# Antibody substitutions against an Acetobacter VRR-NUC domain-containing protein

Target, a VRR-NUC domain-containing protein from Acetobacter: MSQHEEDRLHTFIWKAMQFMLPDDAVAWSNENRQCGPREGFRRKQRGCVPGVPDMVVNWKGRPLYIEIKTPKGTVSKVQRDMHKRLKAAGAAVAICRSLEDVVYFLETHDVPLKGAVMA

Starting Fv, with heavy (HC) and light (LC) chains each numbered sequentially: VH: QVQLVQSGAEVKKPGSSVKVSCKASGGSTDDLVISWVRQAPGQGLEYLGWINIDEGVTKYNEKFKGRVTITADKSTSTAYMELSSLRSEDTAVYYCARHEWEDDSPRFFIAYWGQGTMVTVSS VL: DVVMTQSPLSLPVTLGQPASISCRSSQSHVLPSAVTERYWFQQRPGQSPRRLIYKDSNRASGVPDRFSGSGSGTDFTLKISRVEAEDVGVYYCMQEYNVRYTFGQGTKLEIK

Predicted starting complex, target first:
């Protein structure tokens, strides 16, 4: 139930970002879906790292990571540790629970957003 | 205990510049966001801009764009506001204010204020 | 440019009586998903401003519960249920819009 809510929020935010991001920003999503042990093992062998945030926006040479959570969703220790490592490596990282949070984060890092998208 | 300590009063001539400092101490030293606000004698508060000391990102009130420069020294947790081409109407108390972060959120809010720095511009 | 208009500009109040200060934003357009937040600050004579209310209705730490904030859209209000002598000062509303800040002109509260 909460995984479906988070997936819907993620998809909504991603679609909105396609209209809002400047042409010279590059963004993508990271797949973090739970899977069985065979698929999890394969991902690990290919260098997938636990706790990587759900999305990243690369703007003017700086990565801005976005961890998507529902309003009730908790941030795991693995995610918090990864966020610290990403910040230490020079990235910006935010936990966002709405499109409004994502807009706030990007605006505070000078990403020039195009016209508004209805929530 | 969160504290913001600003530099001392200044008397300046028209056409010169002033640079006011604001040192933050206490509380978290990560992701410090400092705003600058001024208050002319007998007048209300007027926003100038802010800086995130750790990120180096700034935003300015468009009214002051080109005259206000906000900088920081991360190693000393100190923000600076420089106002150039001073005029008599720039006579004011200049405040810094520190923001507080909402837990697990990108949002921050003005929370604590410095003691103010009087800048007097007179010929 | 956004203008924040406070009313009244001068507010003499009898000790122990309620007080109400209103604030209106001239903001005529709001980007969908842009954050808009409202604050109230108190400035006692000779002091720096002090945060009373943030995020429209949240009382800051150490602010008595006789202070309350409310409102919606472009209109919002600070209420003091029972004015005390220590409440003398100037009250400012402020709107945050996309991490840009605009203050109202202030309301001077006095005990009559």
């Amino acid at each position: 139930m909460s995984q479906h809510e988070e997936d819907r929020l993620h998809t909504f935010i991603w679609k909105a970002m396609q209209f809002m991001l400047p042409d010279d920003a590059v963004a993508w999503s990271n797949e973090n879906r739970q899977c069985g042990p065979r698929e999890g093992f394969r991902r690990k062998q290919r260098g997938c790292v636990p706790g990587v945030p759900d999305m990243v926006v690369n703007w003017k040479g700086r990565p801005l990571y976005i961890e998507i959570k529902t309003p009730k969703g908790t941030v795991s220790k693995v995610q918090r540790d990864m966020h610290k490592r990403l910040k230490a490596a020079g990235a910006a990282v935010a936990i966002c629970r709405s499109l409004e949070d994502v807009v706030y984060f990007l605006e505070t890092h000078d990403v020039p957003l195009k016209g508004a998208v209805m929530a | 205990q969160v504290q913001l300590v600003q530099s001392g009063a200044e008397v300046k001539k028209p056409g010169s510049s002033v640079k006011v400092s604001c040192k933050a101490s206490g509380g978290s030293t990560d992701d410090l966001v400092i705003s600058w606000v001024r208050q002319a004698p007998g007048q209300g508060l007027e926003y100038l801009g802010w800086i995130n000391i750790d990120e180096g990102v700034t935003k300015y009130n468009e009214k002051f764009k080109g005259r206000v420069t906000i900088t920081a020294d991360k190693s000393t947790s100190t923000a600076y506001m420089e106002l150039s081409s001073l005029r008599s109407e720039d006579t004011a108390v200049y405040y810094c204010a520190r923001h507080e972060w909402e837990d697990d959120s990108p949002r921050f809010f003005i929370a604590y204020w410095g003691q103010g720095t009087m800048v007097t511009v007179s010929s | 440019d956004v203008v924040m208009t406070q009313s009244p500009l001068s507010l003499p109040v009898t000790l122990g009586q309620p007080a109400s200060i209103s604030c209106r934003s001239s903001q005529s357009h709001v980007l969908p998903s842009a954050v808009t937040e409202r604050y109230w600050f108190q400035q006692r004579p000779g002091q720096s401003p002090r945060r009373l209310i943030y995020k429209d209705s949240n009382r800051a730490s150490g602010v008595p519960d006789r202070f309350s904030g409310s409102g919606s859209g472009t209109d919002f209000t600070l209420k003091i249920s029972r004015v005390e002598a220590e409440d003398v000062g100037v009250y400012y509303c402020m709107q945050e819009y996309n991490v840009r800040y605009t203050f109202g002109q202030g309301t001077k509260l006095e005990i009559k």

All structures and outcomes below were computed, and none was confirmed by experiment.

Mutant 1. HC p.Trp50Thr, HC p.Arg107Phe and LC p.Pro32Met came together. HC Trp50 had rested on target Thr108, HC Arg107 had formed a salt bridge with target Asp101 and leaned on Tyr104, and LC Pro32 had touched target Met118. The predicted call was sharply reduced binding relative to the start. The antibody could not be placed reliably. Losing aromatic packing and a charge pair may have hurt, but no single substitution could be blamed.

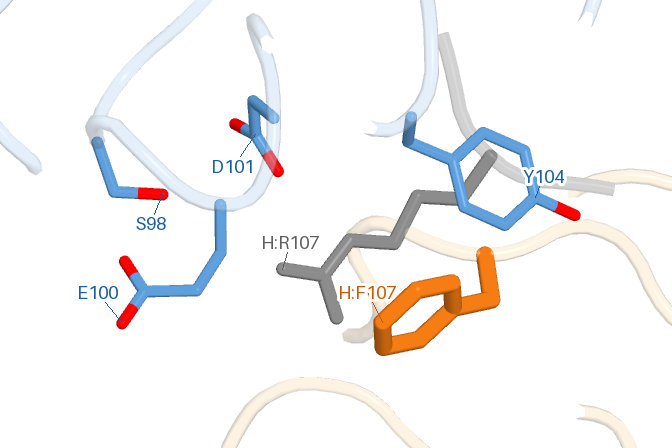
HC p.Arg107Phe is overlaid on the earlier pose, with the old side chain gray, the new one orange, and target Ser98, Glu100, Asp101 and Tyr104 blue. Here and below, any dashes link polar atoms that lie close in one sampled model; a bond that most other predictions lack is treated as absent in the text.

Mutant 2. HC p.Asp104Pro replaced a CDR-H3 aspartate that had paired with target Arg80 and lain against Ile95. The substitution appeared highly detrimental to predicted binding, and no dependable complex emerged. Proline carries no charge and restricts the backbone, so it probably removed the salt bridge and may also have distorted the loop.

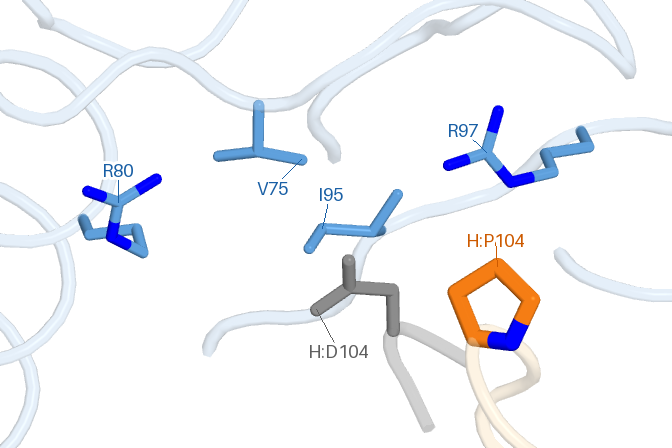
HC p.Asp104Pro is shown with target Val75, Arg80, Ile95 and Arg97.

Mutant 3. HC p.Pro106Gly was combined with LC p.Pro32Ile and LC p.Ser33Glu. HC Pro106 had nestled against target Cys96, Asp101 and Phe105, LC Pro32 against target Met118, and LC Ser33 against target Leu99 and Glu100. As a variant of the running best, still the start, this was predicted to be a far weaker binder. Its placement was uncertain. Glycine may have loosened CDR-H3, and the new glutamate may have repelled target Glu100, though neither effect was isolated.

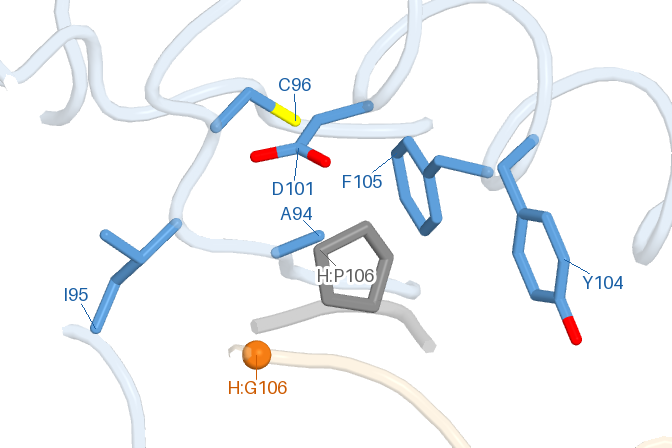
HC p.Pro106Gly is overlaid on the earlier pose near target Cys96, Asp101 and Phe105.

Mutant 4. LC p.Ser33Tyr enlarged the CDR-L1 serine that had touched target Leu99 and Glu100. In this mutant, predicted recognition of the target was improved over the running best, and the substitution was carried forward. Tyrosine kept those neighbors and also reached target Phe12. Its ring probably covered a hydrophobic patch on the target's helices that serine was too short to span.

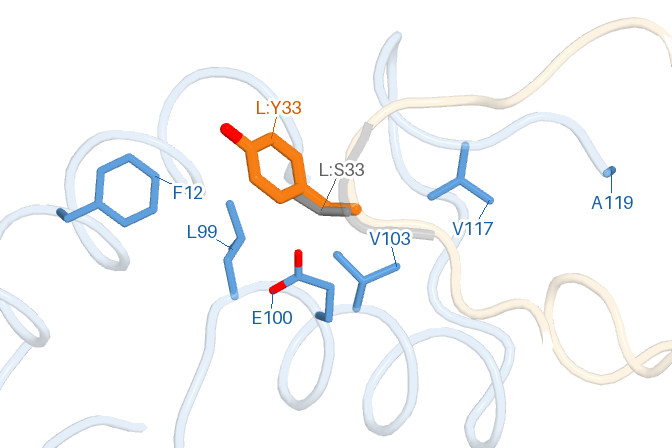
LC p.Ser33Tyr is shown with target Phe12, Leu99, Glu100 and Val103.

Mutant 5. LC p.Leu31Ile altered a CDR-L1 leucine that lay against target Met118 in the running best. Benchmarked against that design, the mutant ranked about equally for predicted binding, and leucine stayed. Isoleucine only grazed target Gly115, suggesting that the exact packing against this target loop mattered little.

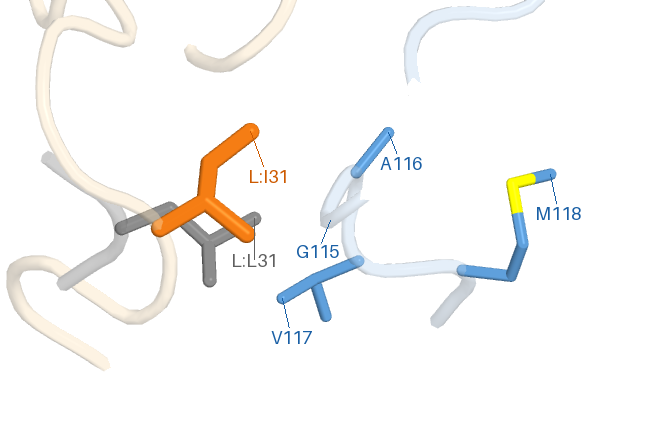
LC p.Leu31Ile is shown with target Gly115, Ala116, Val117 and Met118.

Mutant 6. LC p.Val99Thr exchanged a methyl group for a hydroxyl in CDR-L3, where valine had contacted target Tyr104 and Thr108. The predicted call was enhanced binding, making this the running best. Threonine kept the same partners. Elsewhere, LC Ser28 and Val30 gained backbone-to-backbone hydrogen bonds with target Ala119 and Val117, respectively. LC His29 settled against target Val117, while LC Val35 left target Tyr104. The benefit may have come from better seating of CDR-L1, since the local contacts did not explain it.

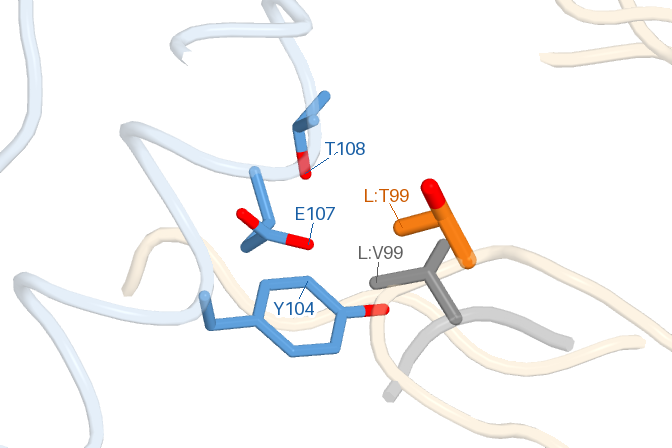
LC p.Val99Thr is shown with target Tyr104, Glu107 and Thr108.

Mutant 7. HC p.Leu32Ile, HC p.Asn52Ile and LC p.Glu37Tyr changed residues in CDR-H1, CDR-H2 and CDR-L1 that had made no consistent target contact. Together they appeared beneficial to predicted binding, and all were carried forward. LC Tyr37 met target Tyr104, HC Ile52 brushed target Thr108, and HC Ile32 remained unengaged. HC Arg107 also gained packing against target Asp101. The new aromatic contact was a plausible contributor, but the credit belonged to the set.

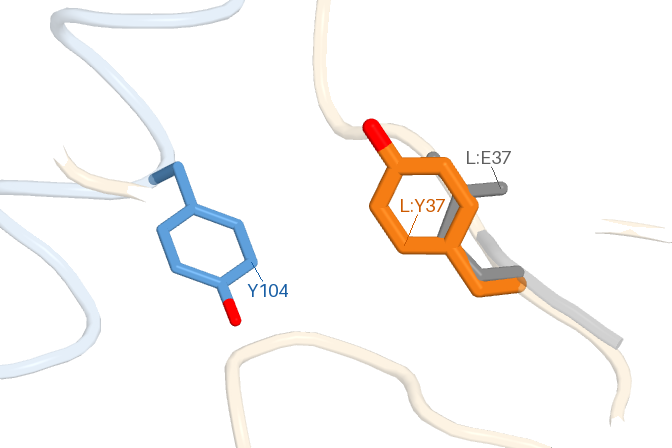
LC p.Glu37Tyr is shown with target Tyr104.

Mutant 8. HC p.Arg107Trp replaced the CDR-H3 arginine that had formed a salt bridge with target Asp101, lain against Asp101 and Tyr104, and hydrogen-bonded to the backbone of target Glu100. As a variant of the running best, it was modelled as a much weaker binder. Tryptophan still touched target Tyr104 and hydrogen-bonded to Asp101, but the charge pair and backbone bond disappeared. So did the links from HC Asp104 to target Arg97 and LC Asn98 to target Glu107. A neutral ring apparently could not replace a positive charge beside this acidic patch.

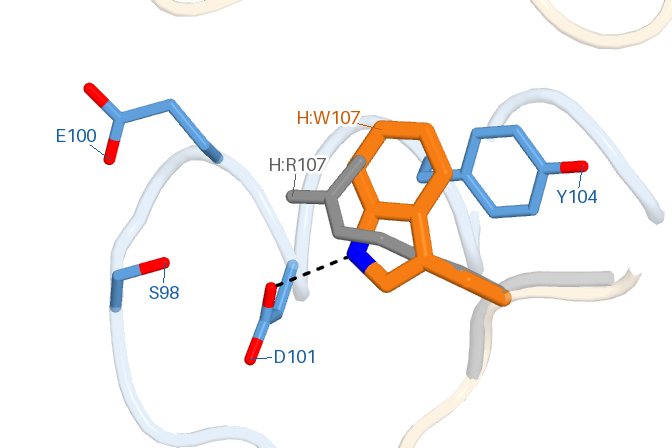
HC p.Arg107Trp is shown with target Ser98, Glu100, Asp101 and Tyr104.

Mutant 9. LC p.Tyr33Arg exchanged the ring that had covered target Phe12, Leu99 and Glu100 for a flexible, positive side chain. Predicted recognition in this mutant was far poorer than in the running best. Arginine merely skimmed target Val103 and formed no salt bridge with Glu100. LC Ser28, His29 and Pro32 also lost contacts with the target's terminal loop. The site seemed to reward hydrophobic coverage more than a nearby opposite charge.

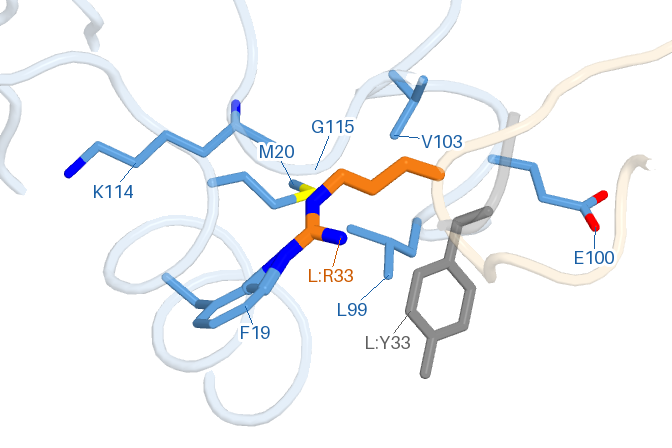
LC p.Tyr33Arg is shown with target Leu99, Glu100 and Val103.

Mutant 10. HC p.Ser105Glu accompanied LC p.Tyr33Ser and LC p.Glu96Gln. HC Ser105 had grazed target Ile95, LC Tyr33 had covered target Phe12, Leu99 and Glu100, and LC Glu96 had touched and hydrogen-bonded to target Tyr104. Benchmarked against the running best, the mutant ranked far lower for predicted binding. The antibody shifted. HC Glu105 paired with target Arg97 but sat near the like-charged target Asp101, and HC Asp104 lost its bridges to target Arg80 and Arg97. LC Ser33 no longer reached target Phe12, and LC Gln96 scarcely met target Tyr104. Undoing mutant 4 probably contributed, although the shares could not be separated.

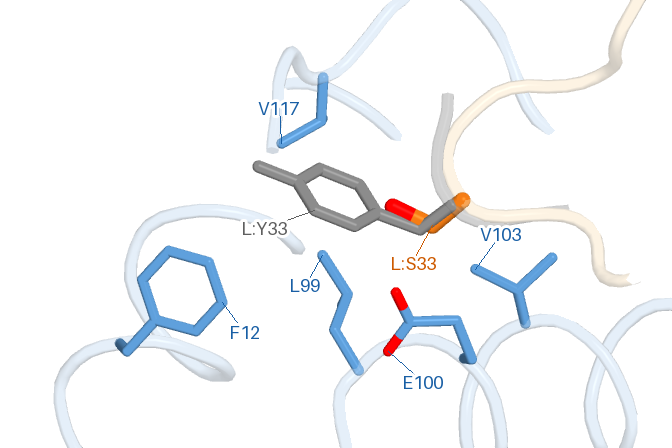
LC p.Tyr33Ser is shown with target Phe12, Leu99 and Glu100.

Mutant 11. HC p.Trp50Glu replaced the CDR-H2 tryptophan that had rested on target Thr108. The predicted call was greatly reduced binding compared with the running best. Glutamate found no lasting partner. HC Lys59 moved against target Thr108, while LC His29 and Val30 lost packing on target Val117 and Ala119. The broad indole ring probably supplied a surface that smaller polar residues could not, which also fitted the threonine in mutant 1.

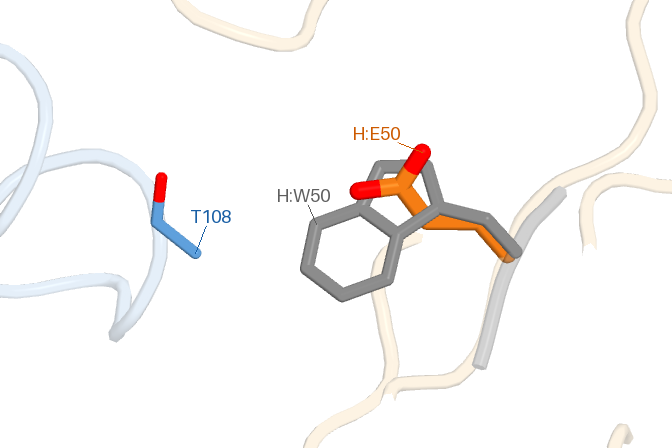
HC p.Trp50Glu is shown with target Thr108.

Mutant 12. HC p.Pro106Leu, LC p.Pro32Ala and LC p.Tyr37Pro were made together. HC Pro106 had contacted target Asp101 and Phe105, LC Pro32 target Gly115, and LC Tyr37 target Tyr104. The combination appeared severely detrimental to predicted binding, and the running best stood. No trustworthy arrangement was found, so the contacts offered no explanation. Removing and introducing prolines may have reshaped both CDR-H3 and CDR-L1.

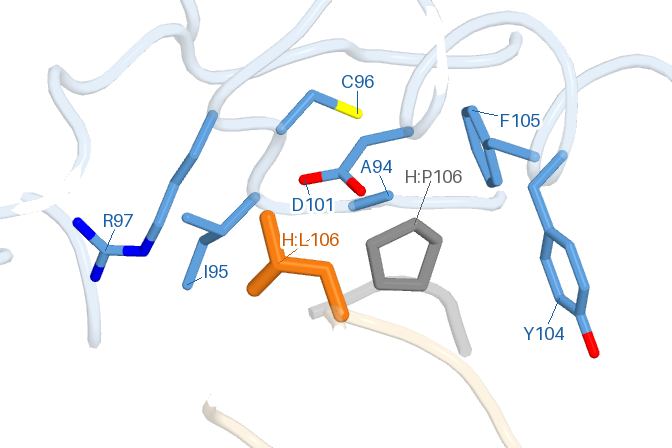
HC p.Pro106Leu is overlaid on the earlier pose near target Cys96, Asp101 and Phe105.

Mutant 13. HC p.Glu55Arg reversed the charge of a CDR-H2 residue that had paired with target Arg62 and hydrogen-bonded to His109. As a variant of the running best, it was expected to bind far more weakly. The antibody moved, and the new arginine hydrogen-bonded to target Thr108 and His109. HC Lys59 traded target Asp110 for Glu107, and the bridges to target Arg62, Lys87 and Arg97 vanished. Repulsion from target Arg62 plausibly drove a rearrangement whose new contacts did not repay the losses.

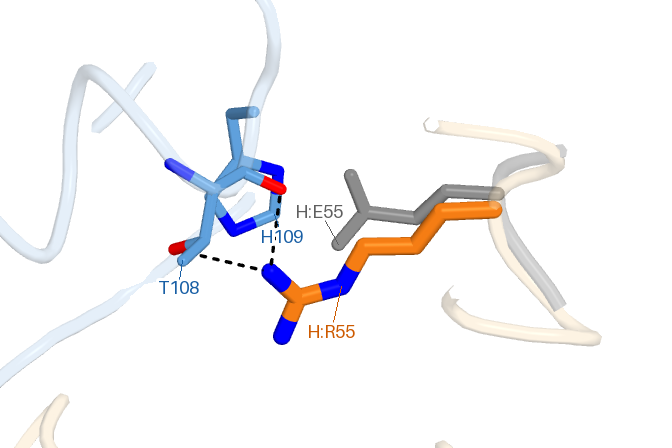
HC p.Glu55Arg is shown with target Thr108 and His109, with the old binder overlaid on the new pose.

Mutant 14. LC p.Asn98Ser shortened a CDR-L3 residue that had touched and hydrogen-bonded to target Glu107. Predicted recognition in this mutant was about equal to that of the running best, so asparagine stayed. Serine preserved those interactions, although LC His29 slipped off target Val117. Either small polar side chain seemed adequate here.

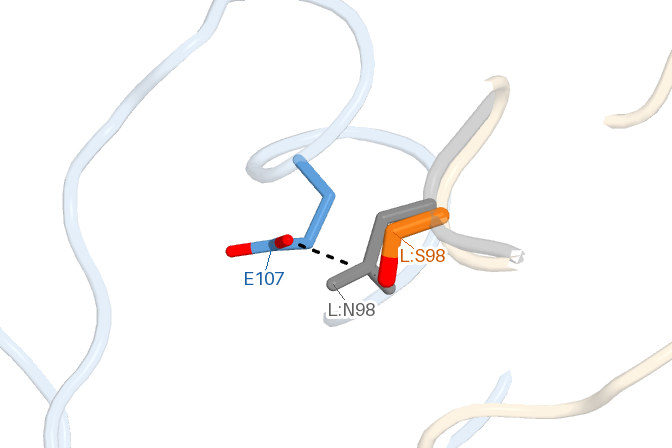
LC p.Asn98Ser is shown with target Glu107.

Mutant 15. LC p.Arg100Lys changed the CDR-L3 arginine that had formed a salt bridge with target Asp110. Benchmarked against the running best, the mutant ranked about level for predicted binding and was not adopted. Lysine made no persistent target contact. The bridge therefore seemed dispensable, perhaps because HC Lys59 also paired with target Asp110.

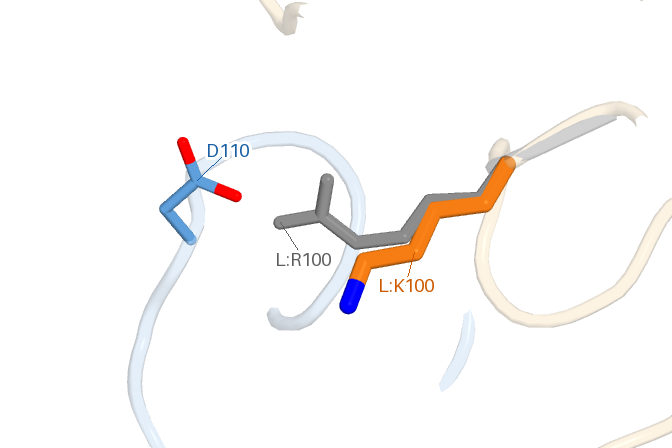
LC p.Arg100Lys is shown with target Asp110.

Mutant 16. HC p.Arg107Glu put an acid in place of the arginine that had engaged target Asp101, Tyr104 and the Glu100 backbone. It appeared strongly detrimental to predicted binding relative to the running best. No reliable binding geometry emerged. Glutamate probably faced repulsion from target Glu100 and Asp101, consistent with the preference for positive charge suggested by mutant 8.

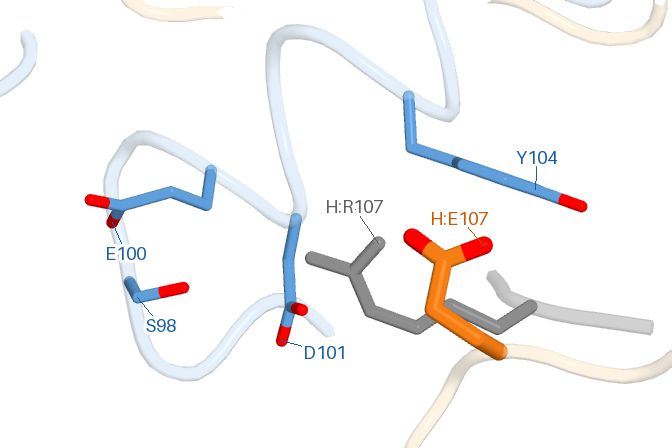
HC p.Arg107Glu is overlaid on the earlier pose near target Ser98, Glu100, Asp101 and Tyr104.

The overall best was mutant 7, carrying HC p.Leu32Ile and p.Asn52Ile with LC p.Ser33Tyr, p.Glu37Tyr and p.Val99Thr. It ranked far above the start for predicted binding, and its interface was modelled with confidence.

Its sequence: VH: QVQLVQSGAEVKKPGSSVKVSCKASGGSTDDIVISWVRQAPGQGLEYLGWIIIDEGVTKYNEKFKGRVTITADKSTSTAYMELSSLRSEDTAVYYCARHEWEDDSPRFFIAYWGQGTMVTVSS VL: DVVMTQSPLSLPVTLGQPASISCRSSQSHVLPYAVTYRYWFQQRPGQSPRRLIYKDSNRASGVPDRFSGSGSGTDFTLKISRVEAEDVGVYYCMQEYNTRYTFGQGTKLEIK

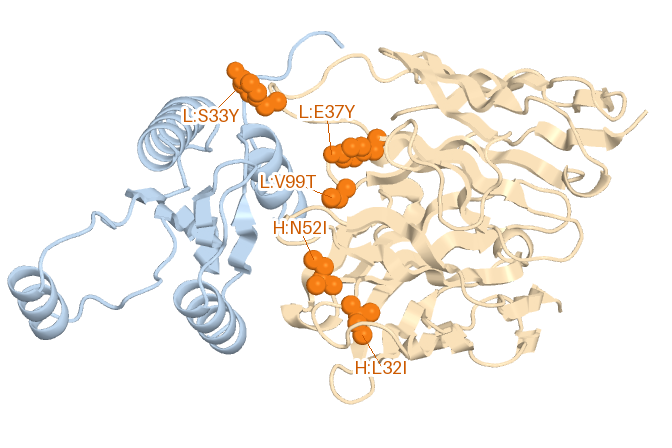
The whole final complex is shown with the target pale blue, the binder pale orange, and side chains that differ from the start as orange spheres.

For this target, the predictions favored close packing around the helix bearing Tyr104 and Thr108, flanked by matched charges. That meant a large aromatic at HC 50 against target Thr108 and tyrosine at LC 33 across target Phe12 and Leu99. Threonine was preferred to valine at LC 99. LC Tyr37, LC Glu96 and HC Pro106 also lined the helix, though they were changed only in combinations. The favored charges were arginine at HC 107 facing target Asp101, an acid at HC 55 facing target Arg62, and aspartate at HC 104 facing target Arg80 and Arg97. Backbone pairing of CDR-L1 with target Val117 and Ala119 extended the interface.

The predictions tolerated conservative substitutions at LC 31, 98 and 100. They argued against reversing the charge at HC 55 or 107, replacing HC Arg107 with an aromatic, exchanging the rings at HC 50 or LC 33 for charged side chains, and putting proline at HC 104. More tentatively, they also discouraged adding or removing prolines elsewhere in the contacting loops.